Q: The target is a DNA-binding transcriptional regulator of the GntR family, from Bacillota.

Target sequence: MQKISRKTLTDQIYEILREEIIQQNIVSGTRLQFKELQEKYSISSSPLREAMNRLYQDGLVTYFSNKGAQVVTFTEADVNEVYDLYCELDCIAIRYAFDSGKVEEMYVDLKNNLVETGKCLETGSFMEFNRLSDDFHNIIYSYANNGRLLKMANQLRGQFTILSNLYEEKMENRQAIYDNHSEILKRLIDDDIKGVVELVRNSFNSSKSFVLERMKAADS

Starting minibinder sequence: MSALTRELNRLFRRYLRTRSEEALEETLSYAERYAGDVTDILGRDFFEFVRRRMRRRRREVRRRRRR

Here is the predicted structure of the unmutated complex.
Amino acid sequence: MQKISRKTLTDQIYEILREEIIQQNIVSGTRLQFKELQEKYSISSSPLREAMNRLYQDGLVTYFSNKGAQVVTFTEADVNEVYDLYCELDCIAIRYAFDSGKVEEMYVDLKNNLVETGKCLETGSFMEFNRLSDDFHNIIYSYANNGRLLKMANQLRGQFTILSNLYEEKMENRQAIYDNHSEILKRLIDDDIKGVVELVRNSFNSSKSFVLERMKAADS
Amino acid sequence: MSALTRELNRLFRRYLRTRSEEALEETLSYAERYAGDVTDILGRDFFEFVRRRMRRRRREVRRRRRR
Repeated sequence: MQKISRKTLTDQIYEILREEIIQQNIVSGTRLQFKELQEKYSISSSPLREAMNRLYQDGLVTYFSNKGAQVVTFTEADVNEVYDLYCELDCIAIRYAFDSGKVEEMYVDLKNNLVETGKCLETGSFMEFNRLSDDFHNIIYSYANNGRLLKMANQLRGQFTILSNLYEEKMENRQAIYDNHSEILKRLIDDDIKGVVELVRNSFNSSKSFVLERMKAADS
Repeated sequence: MSALTRELNRLFRRYLRTRSEEALEETLSYAERYAGDVTDILGRDFFEFVRRRMRRRRREVRRRRRR
């Protein structure tokens, strides 16, 4: 059997651009000319077009021509839709994971994540906090054991992460996420799935409200 | 990490792999004898939760076999 390379040129370009967009080093609304990207990364059009198609499928870019793409922008309606849908996907994942027969294993993985998240609050590592915060939810999806649910969540994750990173820029908001995750773990071992779902919805609503208020302030 | 914490984690991982009530009781007996309060990582409430779920699974298996 021939061994397939783990990391292609397309994969590398995709990951670079995805990270630049998620981190807003390439800000929302930026127009990306494919010829300029090919020159910058010394690549041909084929791997770039493949990477762009993956970014488009993630909702991180839109095409404005055959020669360029634009980094995603959000209206208030977009923010509401992304938060509301991703919240419901998380709630479904929680219910499936709770019924999985592996809740004990999930608790251990989530607790380890919470311990590492707490260390990041002490060190002030913003980028590591964002990764750990996303991973908390990814652990739940892994125990939900539904590939179609995970695929749907993955299609929204890029856009959600751009928005949630705005919320997480403030230390008090990072603390609130940590406290919410801590409470989720307490409710989980009390067999209180309704309490867990309520905590998730409250966290999503707080983040959404912050982002919407920040958008209104920027328009002033 | 202390040698006591490492041994407790090893015993609990064995329980997770086997789902044996014997393995859980060995883990809990070790924690009571050598560790005093269970560490901040897992806690006594978690092990009580694990015990409750193990007993629930056993009851469900018995009911299904009667059908």

A: All structures and binding effects discussed here are inferred by computation, and none is measured.

Q: What does N9M do to the starting design?

A: It ranks higher. With Asn9 in its first helix, the binder has no reliably predicted placement on the target, so there are no earlier contacts to compare. Met9 rests against the target's Val108. A flexible, nonpolar side chain plausibly suits that valine better than a short polar amide does. This variant becomes the parent.

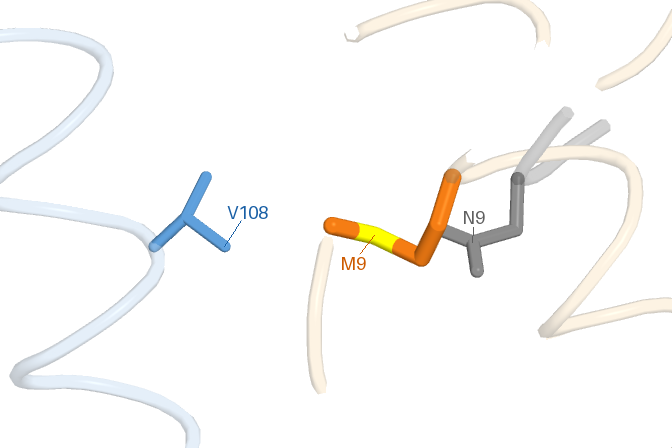
N9M beside the target's Val108, with the old side chain in gray, the new one in orange and the target in blue. Only one of the repeated predictions is pictured each time, with dashes for its possible hydrogen bonds; a bond that most other predictions lack is treated as absent in the text.

Q: How does R53H compare with that parent?

A: It scores far below. The binder's Arg53, in the third helix, lies against the target's Val103 and Glu104 and forms a salt bridge with Asp191. With histidine there, the binding arrangement becomes uncertain. Histidine is shorter and mostly uncharged, so it probably cannot supply arginine's combination of packing and charge pairing. The parent keeps Arg53.

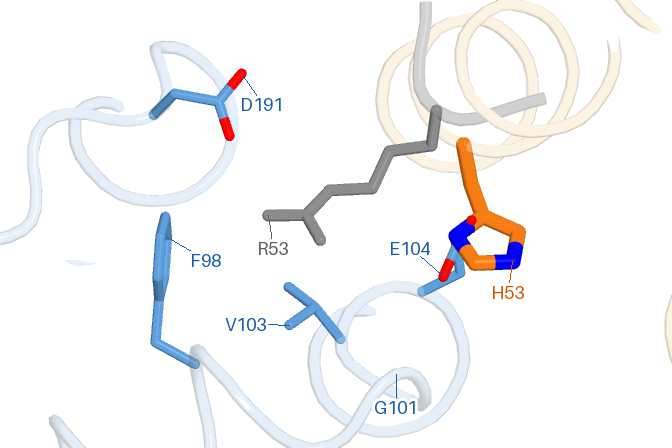
R53H laid onto the parent's pose, with the target's Phe98, Gly101, Val103, Glu104 and Asp191.

Q: What happens with L16M/D45E?

A: Predicted affinity decreases sharply. In the parent, Leu16 in the first helix contacts the target's Glu105, while Asp45 in the third helix only grazes the target's Ile189. The variant has no dependable docked position. Both substitutions preserve the general chemistry while adding length and flexibility, but they come together, so the loss cannot be assigned to either. Neither is kept.

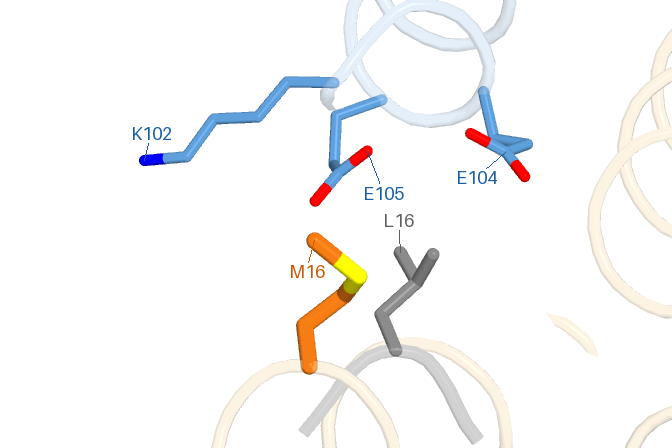
L16M from the L16M/D45E variant, laid onto the parent's pose near the target's Lys102, Glu104 and Glu105.

Q: And D40K?

A: This variant ranks much lower. Asp40 sits in a binder loop and just brushes the target's Lys111, and once it is lysine the binder's placement is unresolved. Reversing the charge near a target lysine could turn attraction into repulsion, though so slight a contact does not by itself explain so large a drop. Asp40 stays.

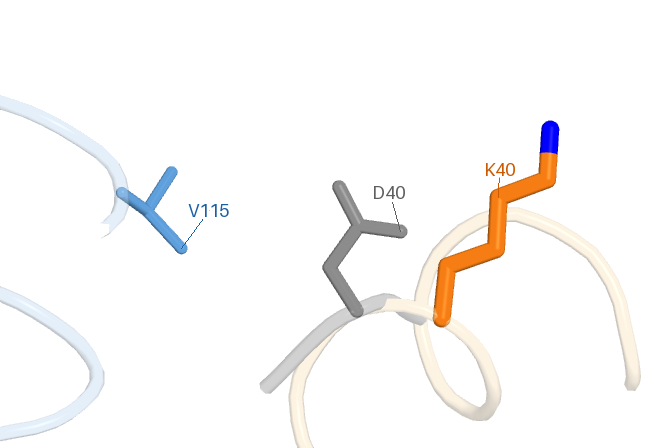
D40K shown with the target's Val115.

Q: What about R53N?

A: It scores far below the parent. Arg53's packing against the target's Val103 and Glu104, and its salt bridge to Asp191, again give way to a complex that cannot be modelled with confidence. Asparagine can form hydrogen bonds, but like histidine it lacks arginine's reach and steady positive charge. Both results suggest that polarity alone is not enough here, and Arg53 is retained.

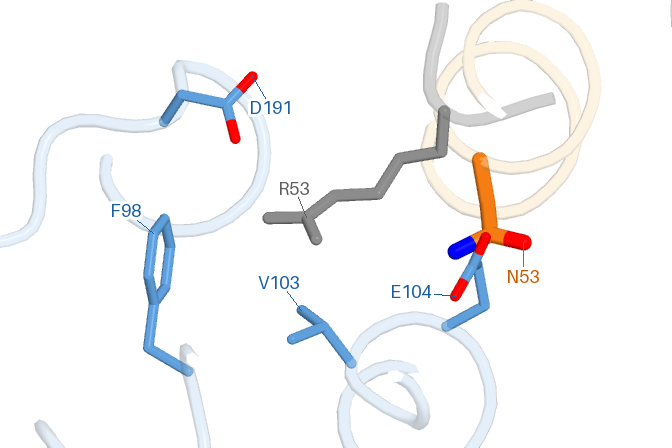
R53N laid onto the parent's pose, with the target's Phe98, Val103, Glu104 and Asp191.

Q: How does R52K fare?

A: Predicted affinity increases. The binder's Arg52, in the third helix, makes a hydrogen bond to the backbone of the target's Ile189 and a salt bridge with Asp191. Lys52 instead leans on Ile189 and pairs with Asp190. The positive charge is preserved but finds a different partner, and lysine's slimmer side chain may fit this edge of the site more comfortably. The parent now carries N9M/R52K.

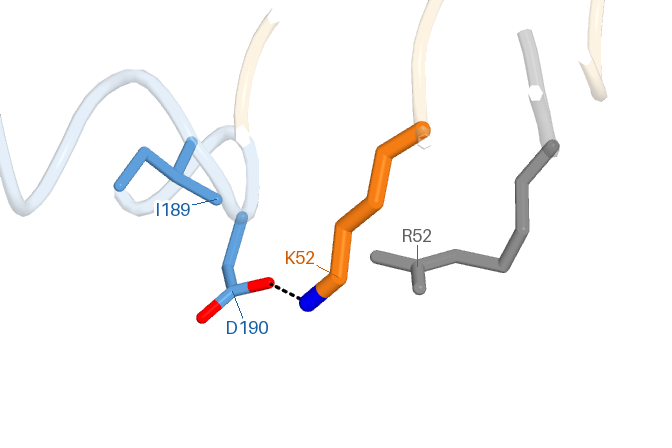
R52K beside the target's Ile189 and Asp190, with the old binder laid onto the new pose.

Q: What is the result of R19T/D45M?

A: A much lower rank. The binder's Arg19, in a loop, forms salt bridges with the target's Glu104 and Glu105, and Asp45 sits against Ile189 in this parent. The variant yields no trustworthy arrangement of the complex. Threonine is short and neutral and cannot replace those salt bridges, which is a plausible cause, but Met45 may contribute too. Both substitutions are dropped.

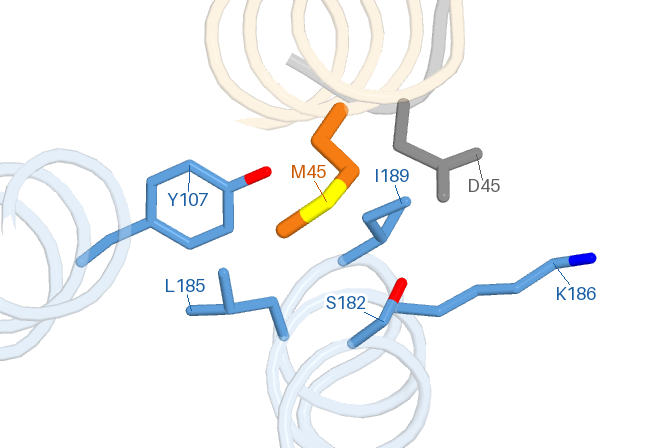
D45M from the R19T/D45M variant, laid onto the parent's pose with the target's Tyr107, Ser182, Leu185, Lys186 and Ile189.

Q: Where does M9E/K52R rank?

A: Far lower than the parent. The binder's Met9 lies against the target's Val108 and Lys111, whereas Glu9 makes only glancing contact with Asn112. Lys52's packing on Ile189 and salt bridge to Asp190 give way to a hydrogen bond from Arg52 to the Ile189 backbone.

The binder also shifts. Its Phe12 and Leu16 leave the target's Glu104, and its Leu42 leaves Leu114. Meanwhile its Phe46 meets Glu104 and Val108, and its Arg57 hydrogen-bonds to the backbone of Gly101. Glutamate seems a poor partner for a nonpolar valine, but the variant also undoes the favorable R52K, so the causes are mixed. The parent is unchanged.

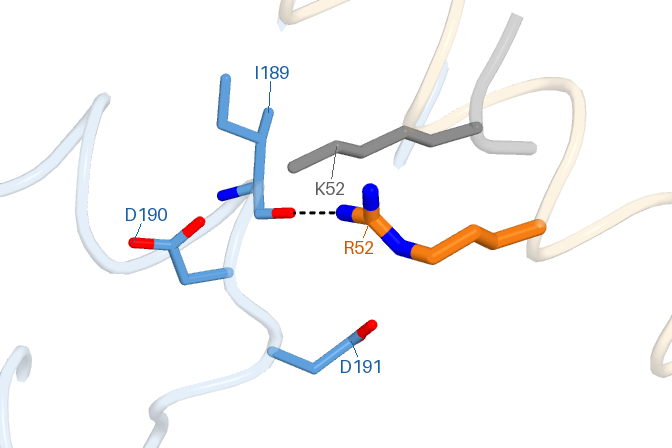
K52R from the M9E/K52R variant near the target's Ile189, Asp190 and Asp191, with the old binder laid onto the new pose.

Q: What does M9Q do on its own?

A: Predicted affinity decreases steeply. Gln9 forms a hydrogen bond with the target's Asn112 in place of methionine's contacts with Val108 and Lys111. The binder moves, bringing its Phe46 onto Glu104 and Val108, while its Leu16, Leu42 and Asp45 lose touch with the target's Glu104, Leu114 and Ile189, respectively. Glutamine is close to methionine in size, which suggests that nonpolar character matters here and that a new hydrogen bond does not compensate. Met9 remains.

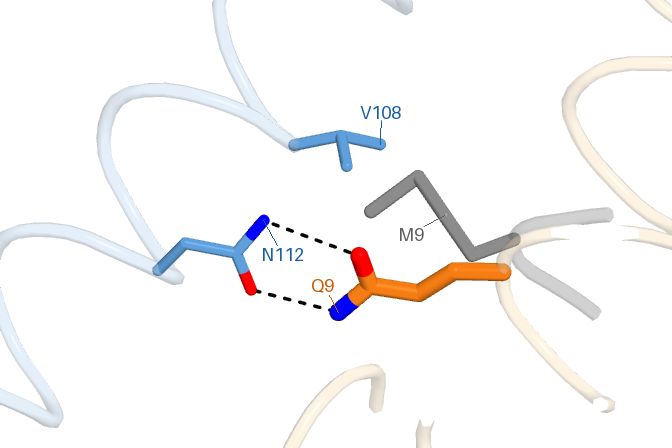
M9Q with the target's Val108 and Asn112, with the old binder laid onto the new pose.

Q: And M1E?

A: The variant scores below the parent. Neither Met1 nor Glu1, at the binder's N-terminal loop, has a persistent contact with the target. Even so, the binder shifts: its Phe46 gains the target's Glu104 and Val108, its Phe12 and Leu16 lose Glu104, and its Leu42 loses Leu114. Local contacts do not explain this. The movement resembles that seen with the position 9 substitutions, so it is not specific to them. M1E is not kept.

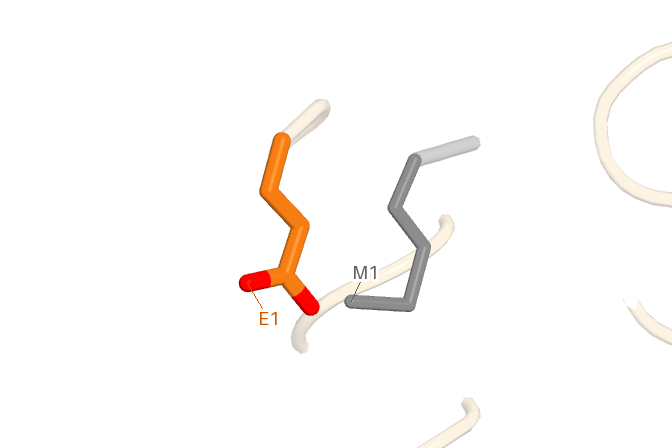
M1E, with the old binder laid onto the new pose and no target residue near enough to be drawn.

Q: How does D45Y/R65K compare?

A: It scores far above the parent. The binder's Asp45 contacts only the target's Ile189, while Tyr45 lies against both Ile189 and Lys186. A broad aromatic ring can cover isoleucine and the hydrocarbon part of lysine in a way that a small carboxylate cannot. Position 65, near the end of the third helix, has no lasting target contact as either arginine or lysine. The contacts therefore point toward Tyr45, although its effect is not isolated. Both substitutions join the parent.

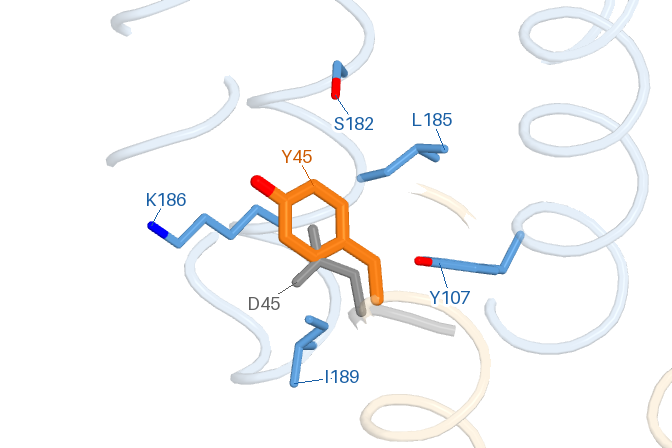
D45Y from the D45Y/R65K variant, with the target's Tyr107, Ser182, Leu185, Lys186 and Ile189.

Q: What comes of Y45L/K52R?

A: Predicted affinity decreases. The binder's Leu45 keeps tyrosine's contacts with the target's Lys186 and Ile189 and adds a hydrogen bond from its backbone to Tyr107. Arg52 matches Lys52 in touching Ile189 and pairing with Asp190, and the binder's Met9 gains contact with Lys111. These contacts do not account for the decline. Leucine's smaller surface could matter, as could the return to arginine, which ranks below lysine in the earlier comparison. Tyr45 and Lys52 stay.

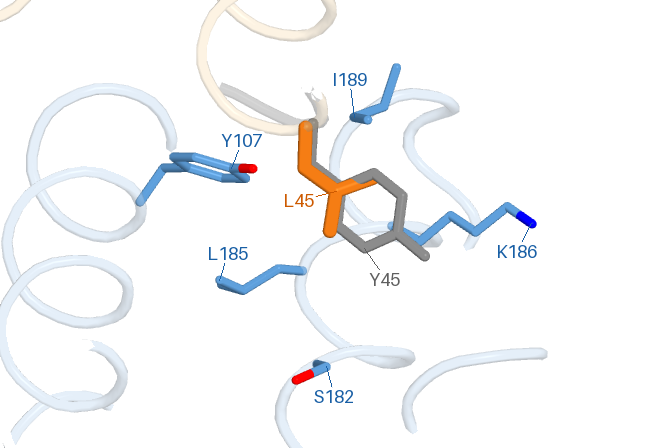
Y45L from the Y45L/K52R variant, with the target's Tyr107, Ser182, Leu185, Lys186 and Ile189.

Q: What about Y45H alone?

A: It ranks lower. Like Tyr45, the binder's His45 rests on the target's Lys186 and Ile189, and it also gains the backbone hydrogen bond to Tyr107. With no partner lost, the reason is uncertain, but a smaller, more polar ring may cover this patch less well. Since only position 45 changes, the preference for tyrosine over histidine is isolated. The parent keeps Tyr45.

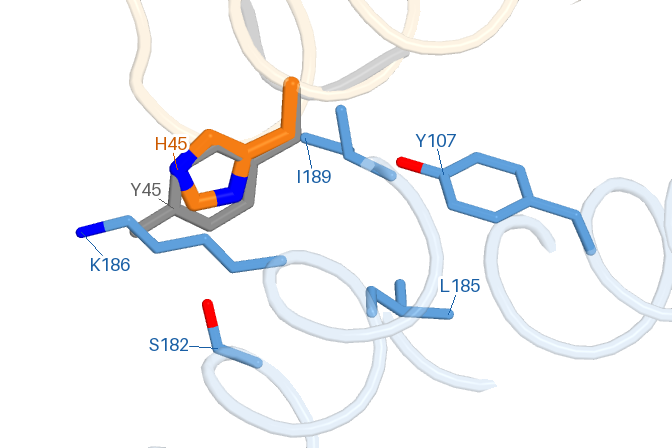
Y45H with the target's Tyr107, Ser182, Leu185, Lys186 and Ile189.

Q: How does L42M/F46Q fare?

A: The variant falls far below the parent. In the binder's third helix, Leu42 nestles against the target's Leu114 and Ser182, and Phe46 against Tyr107 and Lys111. After the substitutions, the prediction settles on no reliable binding position. Trading an aromatic ring for a polar amide is the larger chemical change and may disrupt the packing, but methionine's share is unknown. Neither is carried forward.

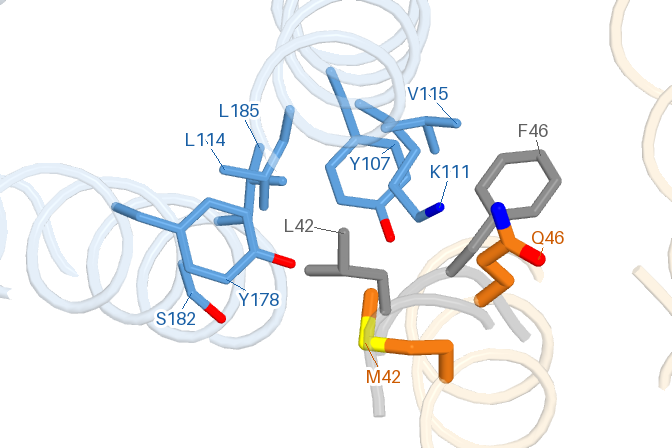
L42M/F46Q with the target's Tyr107, Lys111, Leu114, Val115, Tyr178, Ser182 and Leu185.

Q: And F12N/E48L?

A: It ranks much lower. The binder's Phe12, in the first helix, covers the target's Glu104 and Val108. Asn12 still touches Glu104 and hydrogen-bonds to it, but loses Val108. In the third helix, Glu48 contacts the target's Ile189, whereas Leu48 only skims Tyr107. The binder adopts a different pose altogether. Losing the ring over Val108 may be costly, though the substitutions cannot be judged separately. Both are discarded.

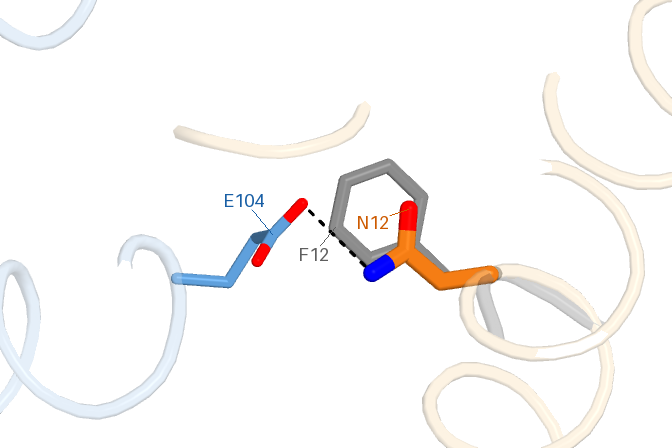
F12N from the F12N/E48L variant beside the target's Glu104, with the old binder laid onto the new pose.

Q: Which design is best overall?

A: The one carrying N9M/D45Y/R52K/R65K. It ranks far higher than the starting design, and its interface is predicted with confidence.

Final sequence: MSALTRELMRLFRRYLRTRSEEALEETLSYAERYAGDVTDILGRYFFEFVRKRMRRRRREVRRRKRR

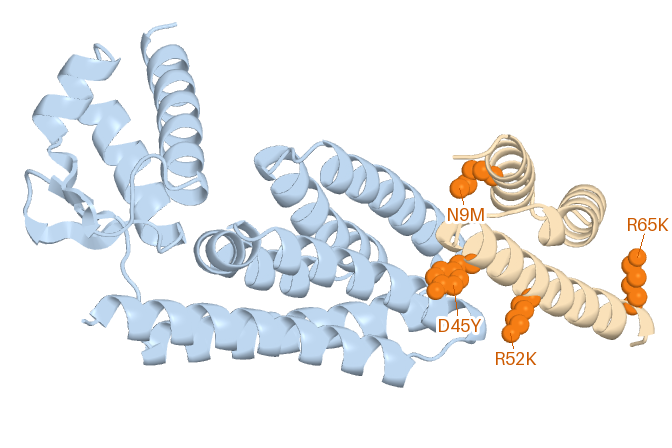
The whole final complex, with the target in pale blue, the binder in pale orange and the side chains that differ from the start as orange spheres.

Q: What does this target want from a binder?

A: The predictions favor nonpolar packing on the target's helices, bordered by positive charges. From the binder's first helix, Met9 and Phe12 cover the target's Val108, and Leu16 lies along Glu104 and Glu105. From the third, Leu42 meets Leu114 and Ser182, Phe46 meets Tyr107 and Lys111, and Tyr45 covers Lys186 and Ile189, with Glu48 also against Ile189. The binder's Phe49, which no variant probes, contacts Val103, Glu104, Tyr107, Leu188 and Ile189.

The target's acidic residues are met by long, basic side chains. The binder's Arg19 pairs with Glu104 and Glu105, Lys52 with Asp190, Arg53 with Glu104 and Asp191, Arg56 with Asp191, and Arg57 with Glu104.

Single substitutions give the clearest support for methionine at binder position 9, tyrosine at 45, lysine at 52 and arginine at 53. The predictions disfavor polar residues at 9, shorter neutral ones at 53, lysine at 40 and, for unclear reasons, glutamate at 1. Paired substitutions suggest, less firmly, keeping Phe12, Arg19 and Phe46. They also caution against trading nonpolar coverage for a hydrogen bond, an exchange that repeatedly accompanies lower predicted affinity here.